# A nanobody against the active-site face of thioredoxin

A tryptophan sits immediately before the Cys-Gly-Pro-Cys motif of this pancrustacean thioredoxin, offering a binder a broad aromatic ring and an NH that can donate a hydrogen bond. Nearby lie a loop carrying an aspartate and a lysine, and a short, alanine-rich helix. All structures and effects on binding described here are computer predictions, not measurements.

Target sequence: MGAVRVINDDGQFHGEMSNAGTKLVVVDFTATWCGPCQRIAPVFEQLSVKYLNAVFLKVDVDKYAETAAGQGVSAMPTFIFYRNRTRLGLCQGADPSGLTHVRGFV

Starting nanobody: QVQLVESGGRLVQTGGSLRLSCAASGDTFSINSMGWFRQAPGKEREFVAAIQRRVDFTYYADSVAGRFTISRDNAKNTVALQMNSLKPEDTAIYYCAALLIISDDSPEEYWGQGTQVTVSS

Predicted starting complex, target first:
């Protein structure tokens, strides 16, 4: 089961946030031109199948620039952690150790 | 079709600054974003910076964040890359690129021929 949900419109992003309830939501803000984003993507996918009680989303900032700007994304890749629509934290860059901190937010 | 022409590459000393420019021509209305890539000898081409055409949204590779600034002039169909605090590891051929996003997620990429930046010790 590939549990990462790829966002296909701006409304879907907000809908996913609403539908997550009390689950952790982890959002991968990625871009077509970001090589490091592509290199870390398998790690994000692996986390999505390890933490089944969390929601993992992928947002392409080239397609959904307004959504990314509204969340304050300014570097690639950026991963933002949310619960109850509240931002818990972020990590930037292609360092897999930053993503393993998802356990601390679950 | 889109044509891209870079300018501004040259030799600079460590700690120096340099501004690259890229002019787009042709079907420029279809451009979704423009950006810069670089390739050092023996290395893979890597992303540097990008800017959206229709909104003020920029993003940068971690290695250049805080040192490089991308900007645009839509009236002239140009983008620029201001490179500050240059290091020898910034030495590369810098390529301008344009991204056209097709509605079915099959993006088209257009590339310039590159401009050489050399940062000496």
């Amino acid at each position: 089961m590939g549990a990462v949900r790829v966002i296909n419109d701006d409304g879907q992003f907000h809908g996913e946030m609403s539908n997550a309830g009390t689950k952790l939501v982890v959002v991968d803000f990625t871009a077509t031109w970001c090589g490091p984003c592509q290199r870390i993507a398998p790690v994000f996918e692996q986390l999505s199948v390890k933490y089944l009680n969390a929601v993992f989303l992928k947002v392409d900032v080239d397609k959904y620039a307004e959504t990314a700007a509204g969340q304050g994304v300014s570097a690639m890749p950026t991963f933002i952690f949310y619960r109850n629509r509240t931002r818990l934290g972020l990590c930037q860059g292609a360092d897999p150790s930053g993503l393993t901190h998802v356990r601390g937010f679950v | 079709q889109v044509q891209l022409v870079e300018s501004g590459g040259r030799l600079v000393q460590t700690g120096g600054s340099l501004r690259l420019s890229c002019a787009a021509s042709g079907d420029t209305f279809s451009i979704n974003s423009m950006g810069w890539f670089r390739q050092a000898p023996g290395k893979e081409r890597e992303f540097v910076a990008a800017i959206q055409r229709r909104v003020d949204f920029t993003y940068y590779a971690d290695s250049v964040a805080g040192r490089f600034t991308i900007s645009r002039d839509n009236a002239k169909n140009t983008v620029a890359l201001q490179m500050n605090s240059l290091k020898p590891e910034d030495t590369a051929i810098y390529y301008c690129a344009a991204l056209l996003i097709i509605s079915d997620d099959s993006p088209e990429e257009y590339w310039g021929q590159g401009t050489q930046v050399t940062v000496s010790s």

Numbering runs sequentially along each chain rather than following an antibody scheme. At the start, the target's tryptophan, Trp33, lies against the nanobody's Phe37, Phe47, Ala50, Ala97 and Leu99. The target's Asp62 makes hydrogen bonds with CDR1 and CDR2, and the nanobody's Phe57 rests on the helix. Each round alters the working design, the best nanobody so far, and is judged against it.

## CDR3 near the tryptophan

The first round tries Leu99→Trp, replacing a leucine that touches both Trp33 and Asp62 of the target. Predicted affinity falls. The variant cannot be placed reliably on the target, so its contacts are unknown, but an indole may be too bulky for the space the leucine fills.

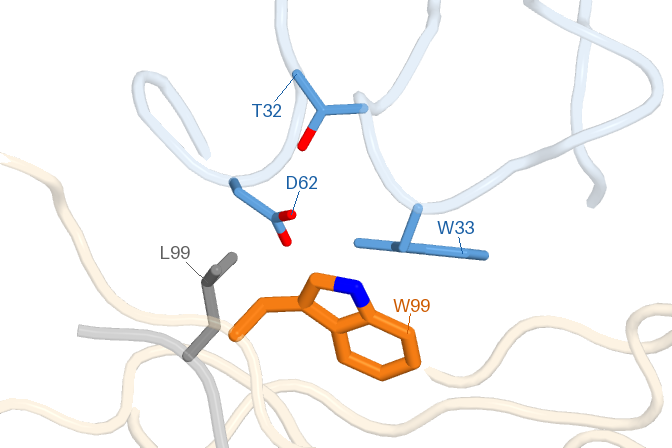
Leu99→Trp beside the target's Thr32, Trp33 and Asp62, with the old side chain gray, the new one orange and target residues blue. Only one of the repeated predictions is pictured each time, with dashes for its possible hydrogen bonds; the discussion ignores those that don't recur across predictions.

Next door, Leu100→Arg changes a residue with no consistent hold on the target. Predicted affinity rises, and Arg100 enters the working design. The arginine makes no lasting contact either, but elsewhere the nanobody's Ser33 gains a hydrogen bond to Asp62, its Val55 meets Ala65, and its Asp104 forms a salt bridge with Lys63. The effect is probably indirect, perhaps a shift in how the loops settle.

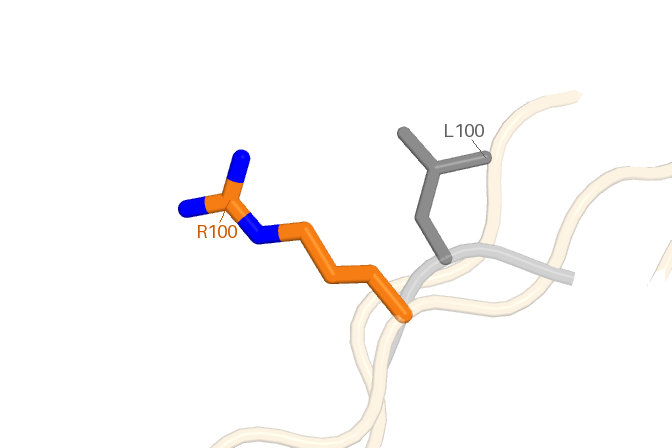
Leu100→Arg, with no target residue near enough to be drawn.

Ala97→Arg comes at the base of CDR3, where the alanine's methyl group lies against the target's Trp33. This is predicted to be severely damaging. No dependable model of the complex emerges; a long, charged side chain here would plausibly take up room that the tryptophan needs.

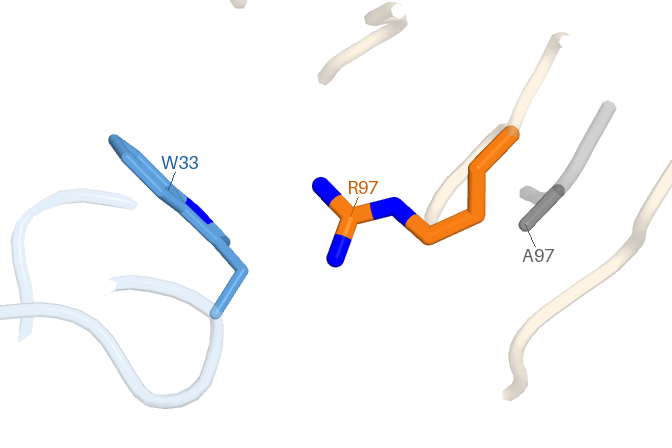
Ala97→Arg next to the target's Trp33.

## Around the aspartate and the helix

In CDR2, Gln52→Asn shortens a side chain that hydrogen-bonds to the backbone of the target's Asp62 and leans on Ala65. The change is expected to enhance affinity and is kept. Asn52 still touches Ala65, but the hydrogen bond is gone, as is the salt bridge from the nanobody's Asp104. Those losses do not explain a gain, though a shorter amide may fit more comfortably against the helix.

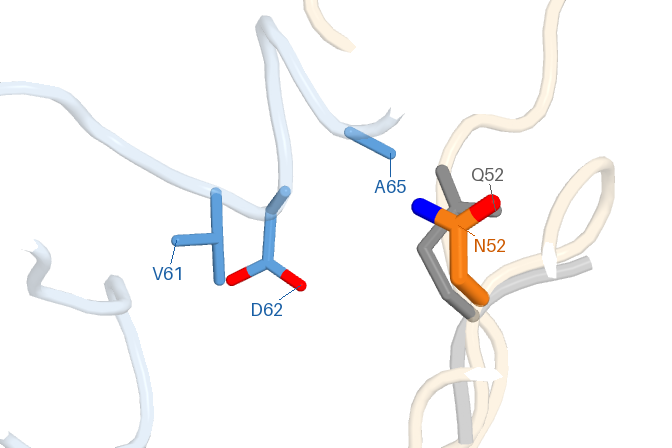
Gln52→Asn with the target's Val61, Asp62 and Ala65.

The next round combines Tyr59→Asn + Ile101→Val. The tyrosine touches the target's Ala31, Asp62 and Met76 and hydrogen-bonds to Asp62, while the isoleucine lies against Asp62 and Lys63. Predicted affinity drops sharply, and the binding mode becomes uncertain. Losing the tyrosine's ring and reach looks the more drastic step, but the two changes cannot be separated.

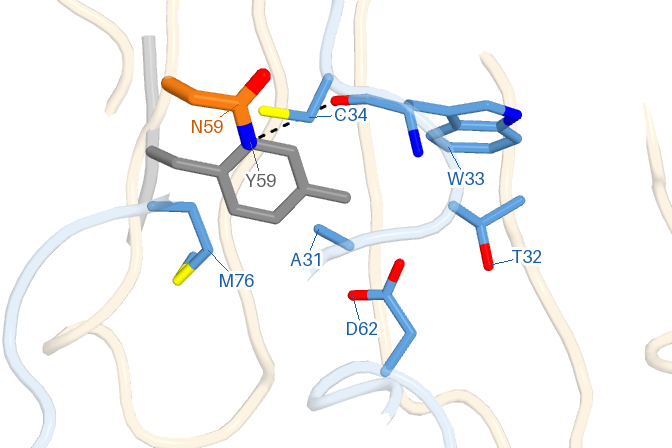
Tyr59→Asn among the target's Ala31, Trp33, Asp62 and Met76.

Asn32→Tyr + Asn52→Tyr introduces aromatic rings in CDR1 and CDR2. Asn32 only grazes the target's Asp62 and Lys63, and Asn52 rests on Ala65. The pair is predicted to be strongly deleterious. With no trustworthy structure to inspect, crowding along this stretch of the target is a reasonable guess, and either ring could be responsible.

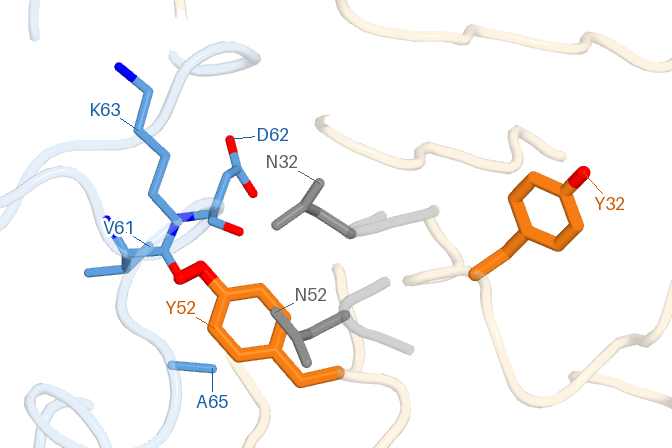
Asn32→Tyr + Asn52→Tyr near the target's Val61, Asp62, Lys63 and Ala65.

Asn52→Arg then alters that same contact with the target's Ala65 on its own. Predicted affinity decreases steeply, and again no clear complex forms. Arginine might seem a natural partner for the nearby Asp62, but asparagine outranks both it and glutamine here, which suggests that space matters more than charge pairing.

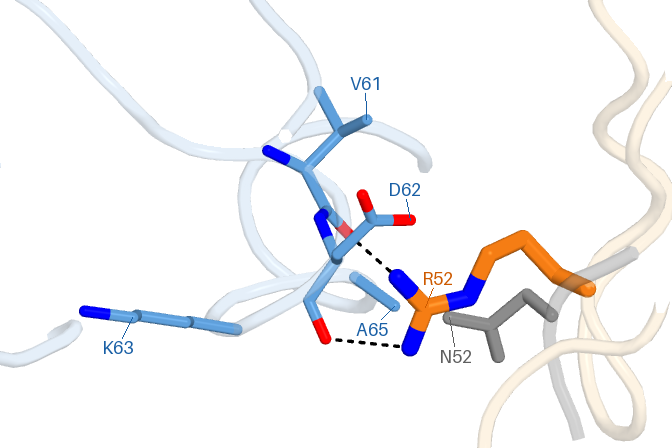
Asn52→Arg facing the target's Val61, Asp62, Lys63 and Ala65.

Phe57→Pro + Leu99→Pro replaces two hydrophobic side chains. In the current model the phenylalanine covers the target's Val61 and Val73, and the leucine touches Thr32, Trp33 and Asp62. The combination is expected to reduce affinity greatly, and it yields no convincing docked structure. Proline offers less surface, removes a backbone NH and constrains the chain, so either loop could be distorted.

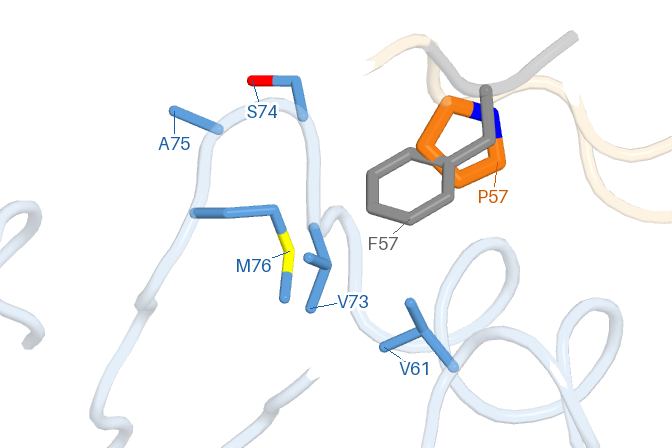
Phe57→Pro, with the variant laid onto the earlier design's pose, near the target's Val61, Val73, Ser74, Ala75 and Met76.

Val55→Leu adds one carbon to a CDR2 residue resting on the target's helix at Ala65 and Glu66. Predicted affinity decreases. Leucine reaches the same residues and no new ones, while the nanobody's Leu99 loses touch with Thr32. The longer side chain may nudge the nanobody out of position.

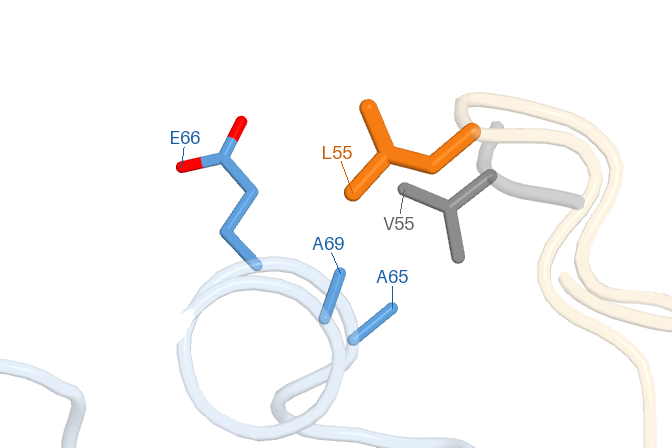
Val55→Leu against the target's Ala65, Glu66 and Ala69.

## Side chains flanking the tryptophan

Thr58→Ala + Glu109→Leu pairs a CDR2 threonine that has no regular target contact with a CDR3 glutamate that hydrogen-bonds to the target's Trp33. Together they are predicted to be advantageous, and both join the working design.

Leu109 now lies against the tryptophan, and Ala58 just brushes Val73 and Ser74. The nanobody's Ser33 also meets Trp33, its Phe47 moves from Trp33 to Cys34, and its Phe57 picks up Ala68, while Leu99 leaves Thr32. A nonpolar neighbor may suit the indole better than a carboxylate that must shed water to bind, although neither change is tested alone.

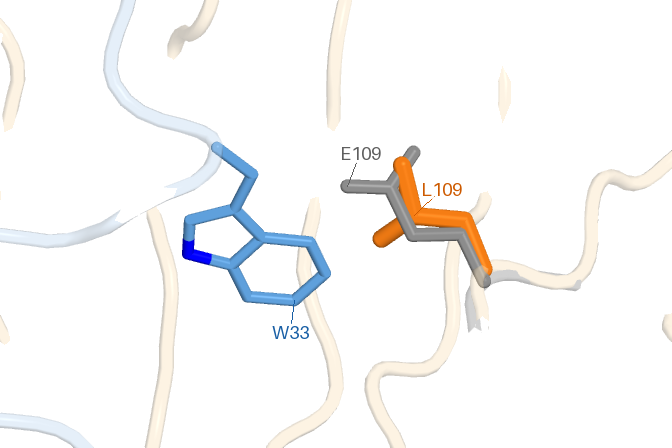
Glu109→Leu beside the target's Trp33, with the old nanobody laid onto the new pose.

In CDR1, Ser33→Met replaces a serine that touches the target's Trp33 and hydrogen-bonds to its Asp62. Predicted affinity falls a long way, and the modelled interface is no longer reliable. Methionine cannot donate that hydrogen bond, and it is probably too long for the gap.

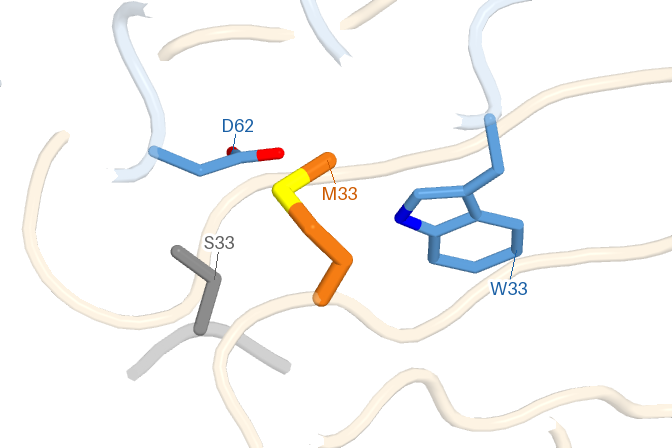
Ser33→Met with the target's Trp33 and Asp62.

Asn52→Arg + Ala97→Phe enlarges the residues lying against the target's Ala65 and Trp33, respectively. This is predicted to be highly damaging, with no settled orientation for the nanobody. Arg52 alone already caused a large predicted loss, so the round says little about phenylalanine at position 97.

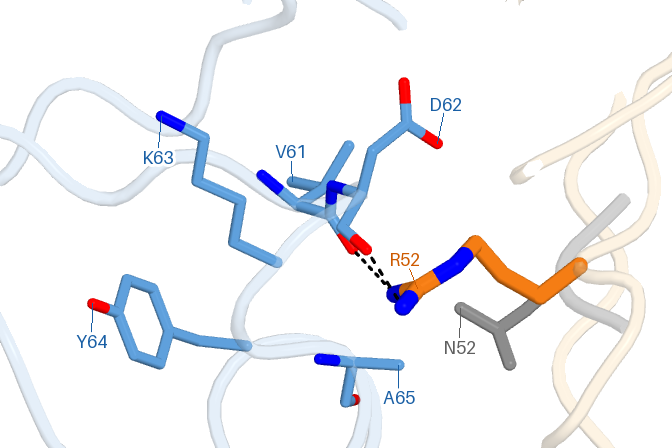
Asn52→Arg alongside the target's Val61, Asp62, Lys63, Tyr64 and Ala65.

## The rim of the interface

Asp56→Leu removes a negative charge from a CDR2 position that only skims the target's Ala69. The change is predicted to be neutral, and the working design retains aspartate. Leucine makes the same glancing contact, so this position probably faces mostly solvent.

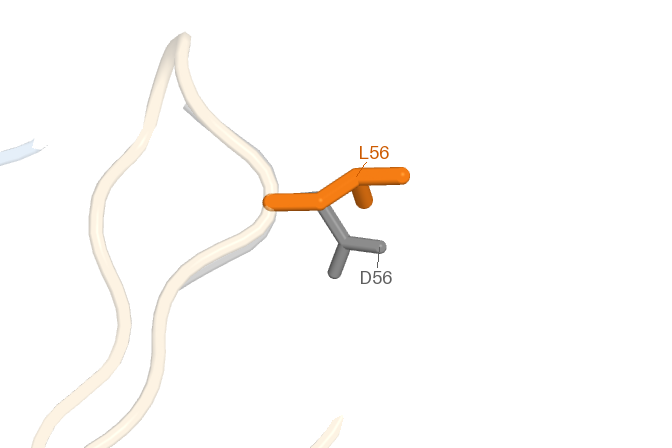
Asp56→Leu, with no target residue within drawing range.

Ile31→Leu + Ile102→Thr changes a residue each in CDR1 and CDR3, neither in sustained contact with the target. Predicted affinity increases, and both are carried forward. The new side chains also stay clear of the target, and the nanobody's Ile101 loses its contact with Asp62. The contacts offer no explanation, and the benefit could come from either change or both.

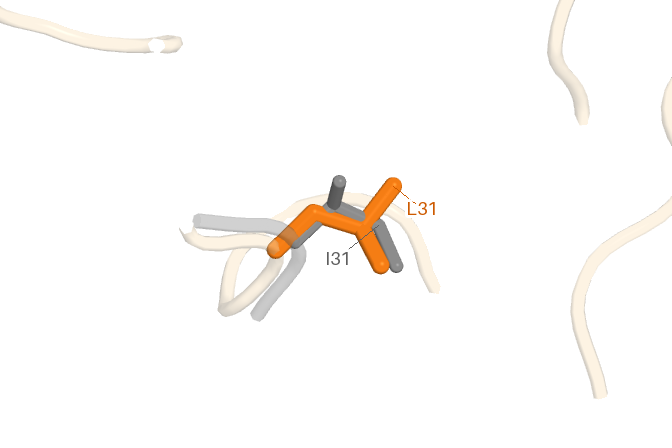
Ile31→Leu, with no target residue close enough to appear.

## Between the tryptophan and the aspartate

Ser33→Asn puts a polar amide in place of the serine that touches the target's Trp33 and hydrogen-bonds to its Asp62. It is expected to reduce affinity substantially. Yet Asn33 keeps both interactions and also presses against that aspartate, as Ile101 does once more, while the nanobody's own Asp62 reaches the target's Gly93. Added contacts do not account for a loss, but together with the methionine result this suggests that serine's small size matters, beyond its hydrogen bond.

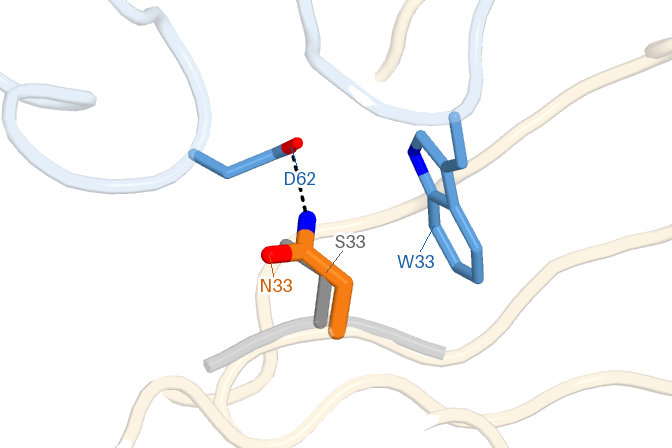
Ser33→Asn with the target's Trp33 and Asp62.

Ser33→Tyr + Ala97→Asp replaces two small residues that both touch the target's Trp33, the serine also bonding to Asp62. The pair is predicted to be very deleterious, and no credible complex is found. Tyrosine fits the pattern of larger residues faring poorly at position 33, and a carboxylate beside the indole may add a penalty, though their shares are unknown.

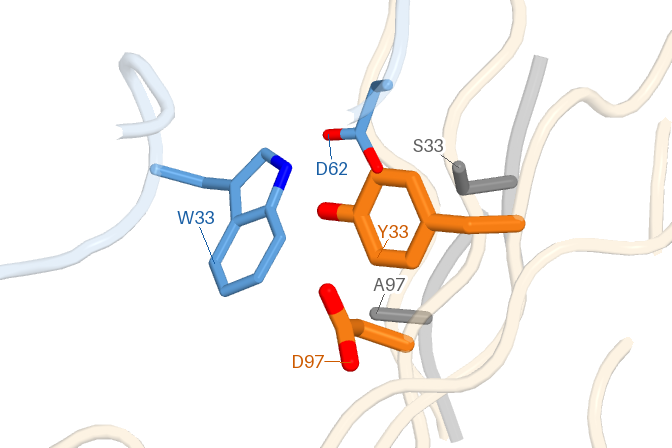
Ser33→Tyr + Ala97→Asp around the target's Trp33 and Asp62.

## What this target wants from a binder

The best design carries Ile31→Leu + Gln52→Asn + Thr58→Ala + Leu100→Arg + Ile102→Thr + Glu109→Leu. Its predicted affinity is far higher than that of the starting nanobody, and its interface is modelled with confidence.

Final nanobody: QVQLVESGGRLVQTGGSLRLSCAASGDTFSLNSMGWFRQAPGKEREFVAAINRRVDFAYYADSVAGRFTISRDNAKNTVALQMNSLKPEDTAIYYCAALRITSDDSPELYWGQGTQVTVSS

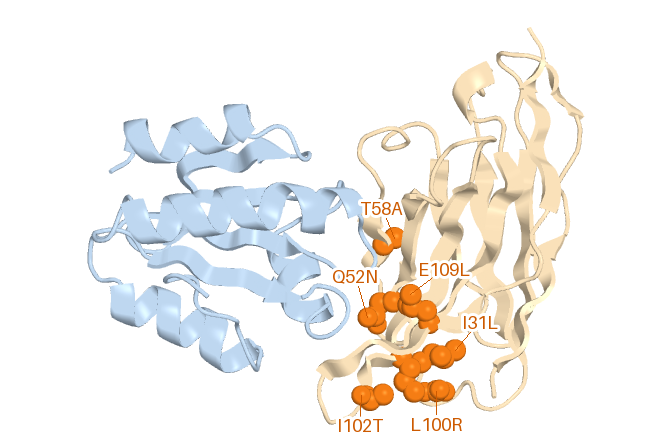
The whole final complex, with the target pale blue, the nanobody pale orange and side chains that differ from the start as orange spheres.

The predictions favor a snug, mostly nonpolar pocket for the target's Trp33, lined by the nanobody's Phe37, Ala50, Ala97, Leu99 and Leu109, with Phe47 against the neighboring Cys34. Ser33 and Tyr59 supply hydrogen bonds to the target's Asp62, and the tyrosine also bonds to Trp33. The target's Lys63 meets Ile101 and forms a salt bridge with Asp105.

Along the helix, the models prefer compact side chains, asparagine at 52 and valine at 55, while Phe57 spreads over the target's Val61, Ala65, Ala68, Ala69 and Val73. The backbone of the nanobody's Tyr60 hydrogen-bonds to that of the target's Ser74 and Met76. Phe57 and Tyr59 look worth preserving, although each was only replaced alongside another change.

Position 56 appears permissive, and residues outside the contact surface are worth varying. Above all, the predictions argue against added bulk at nanobody positions 33, 52, 55, 97 and 99, even when the larger side chain offers a hydrogen bond or a complementary charge.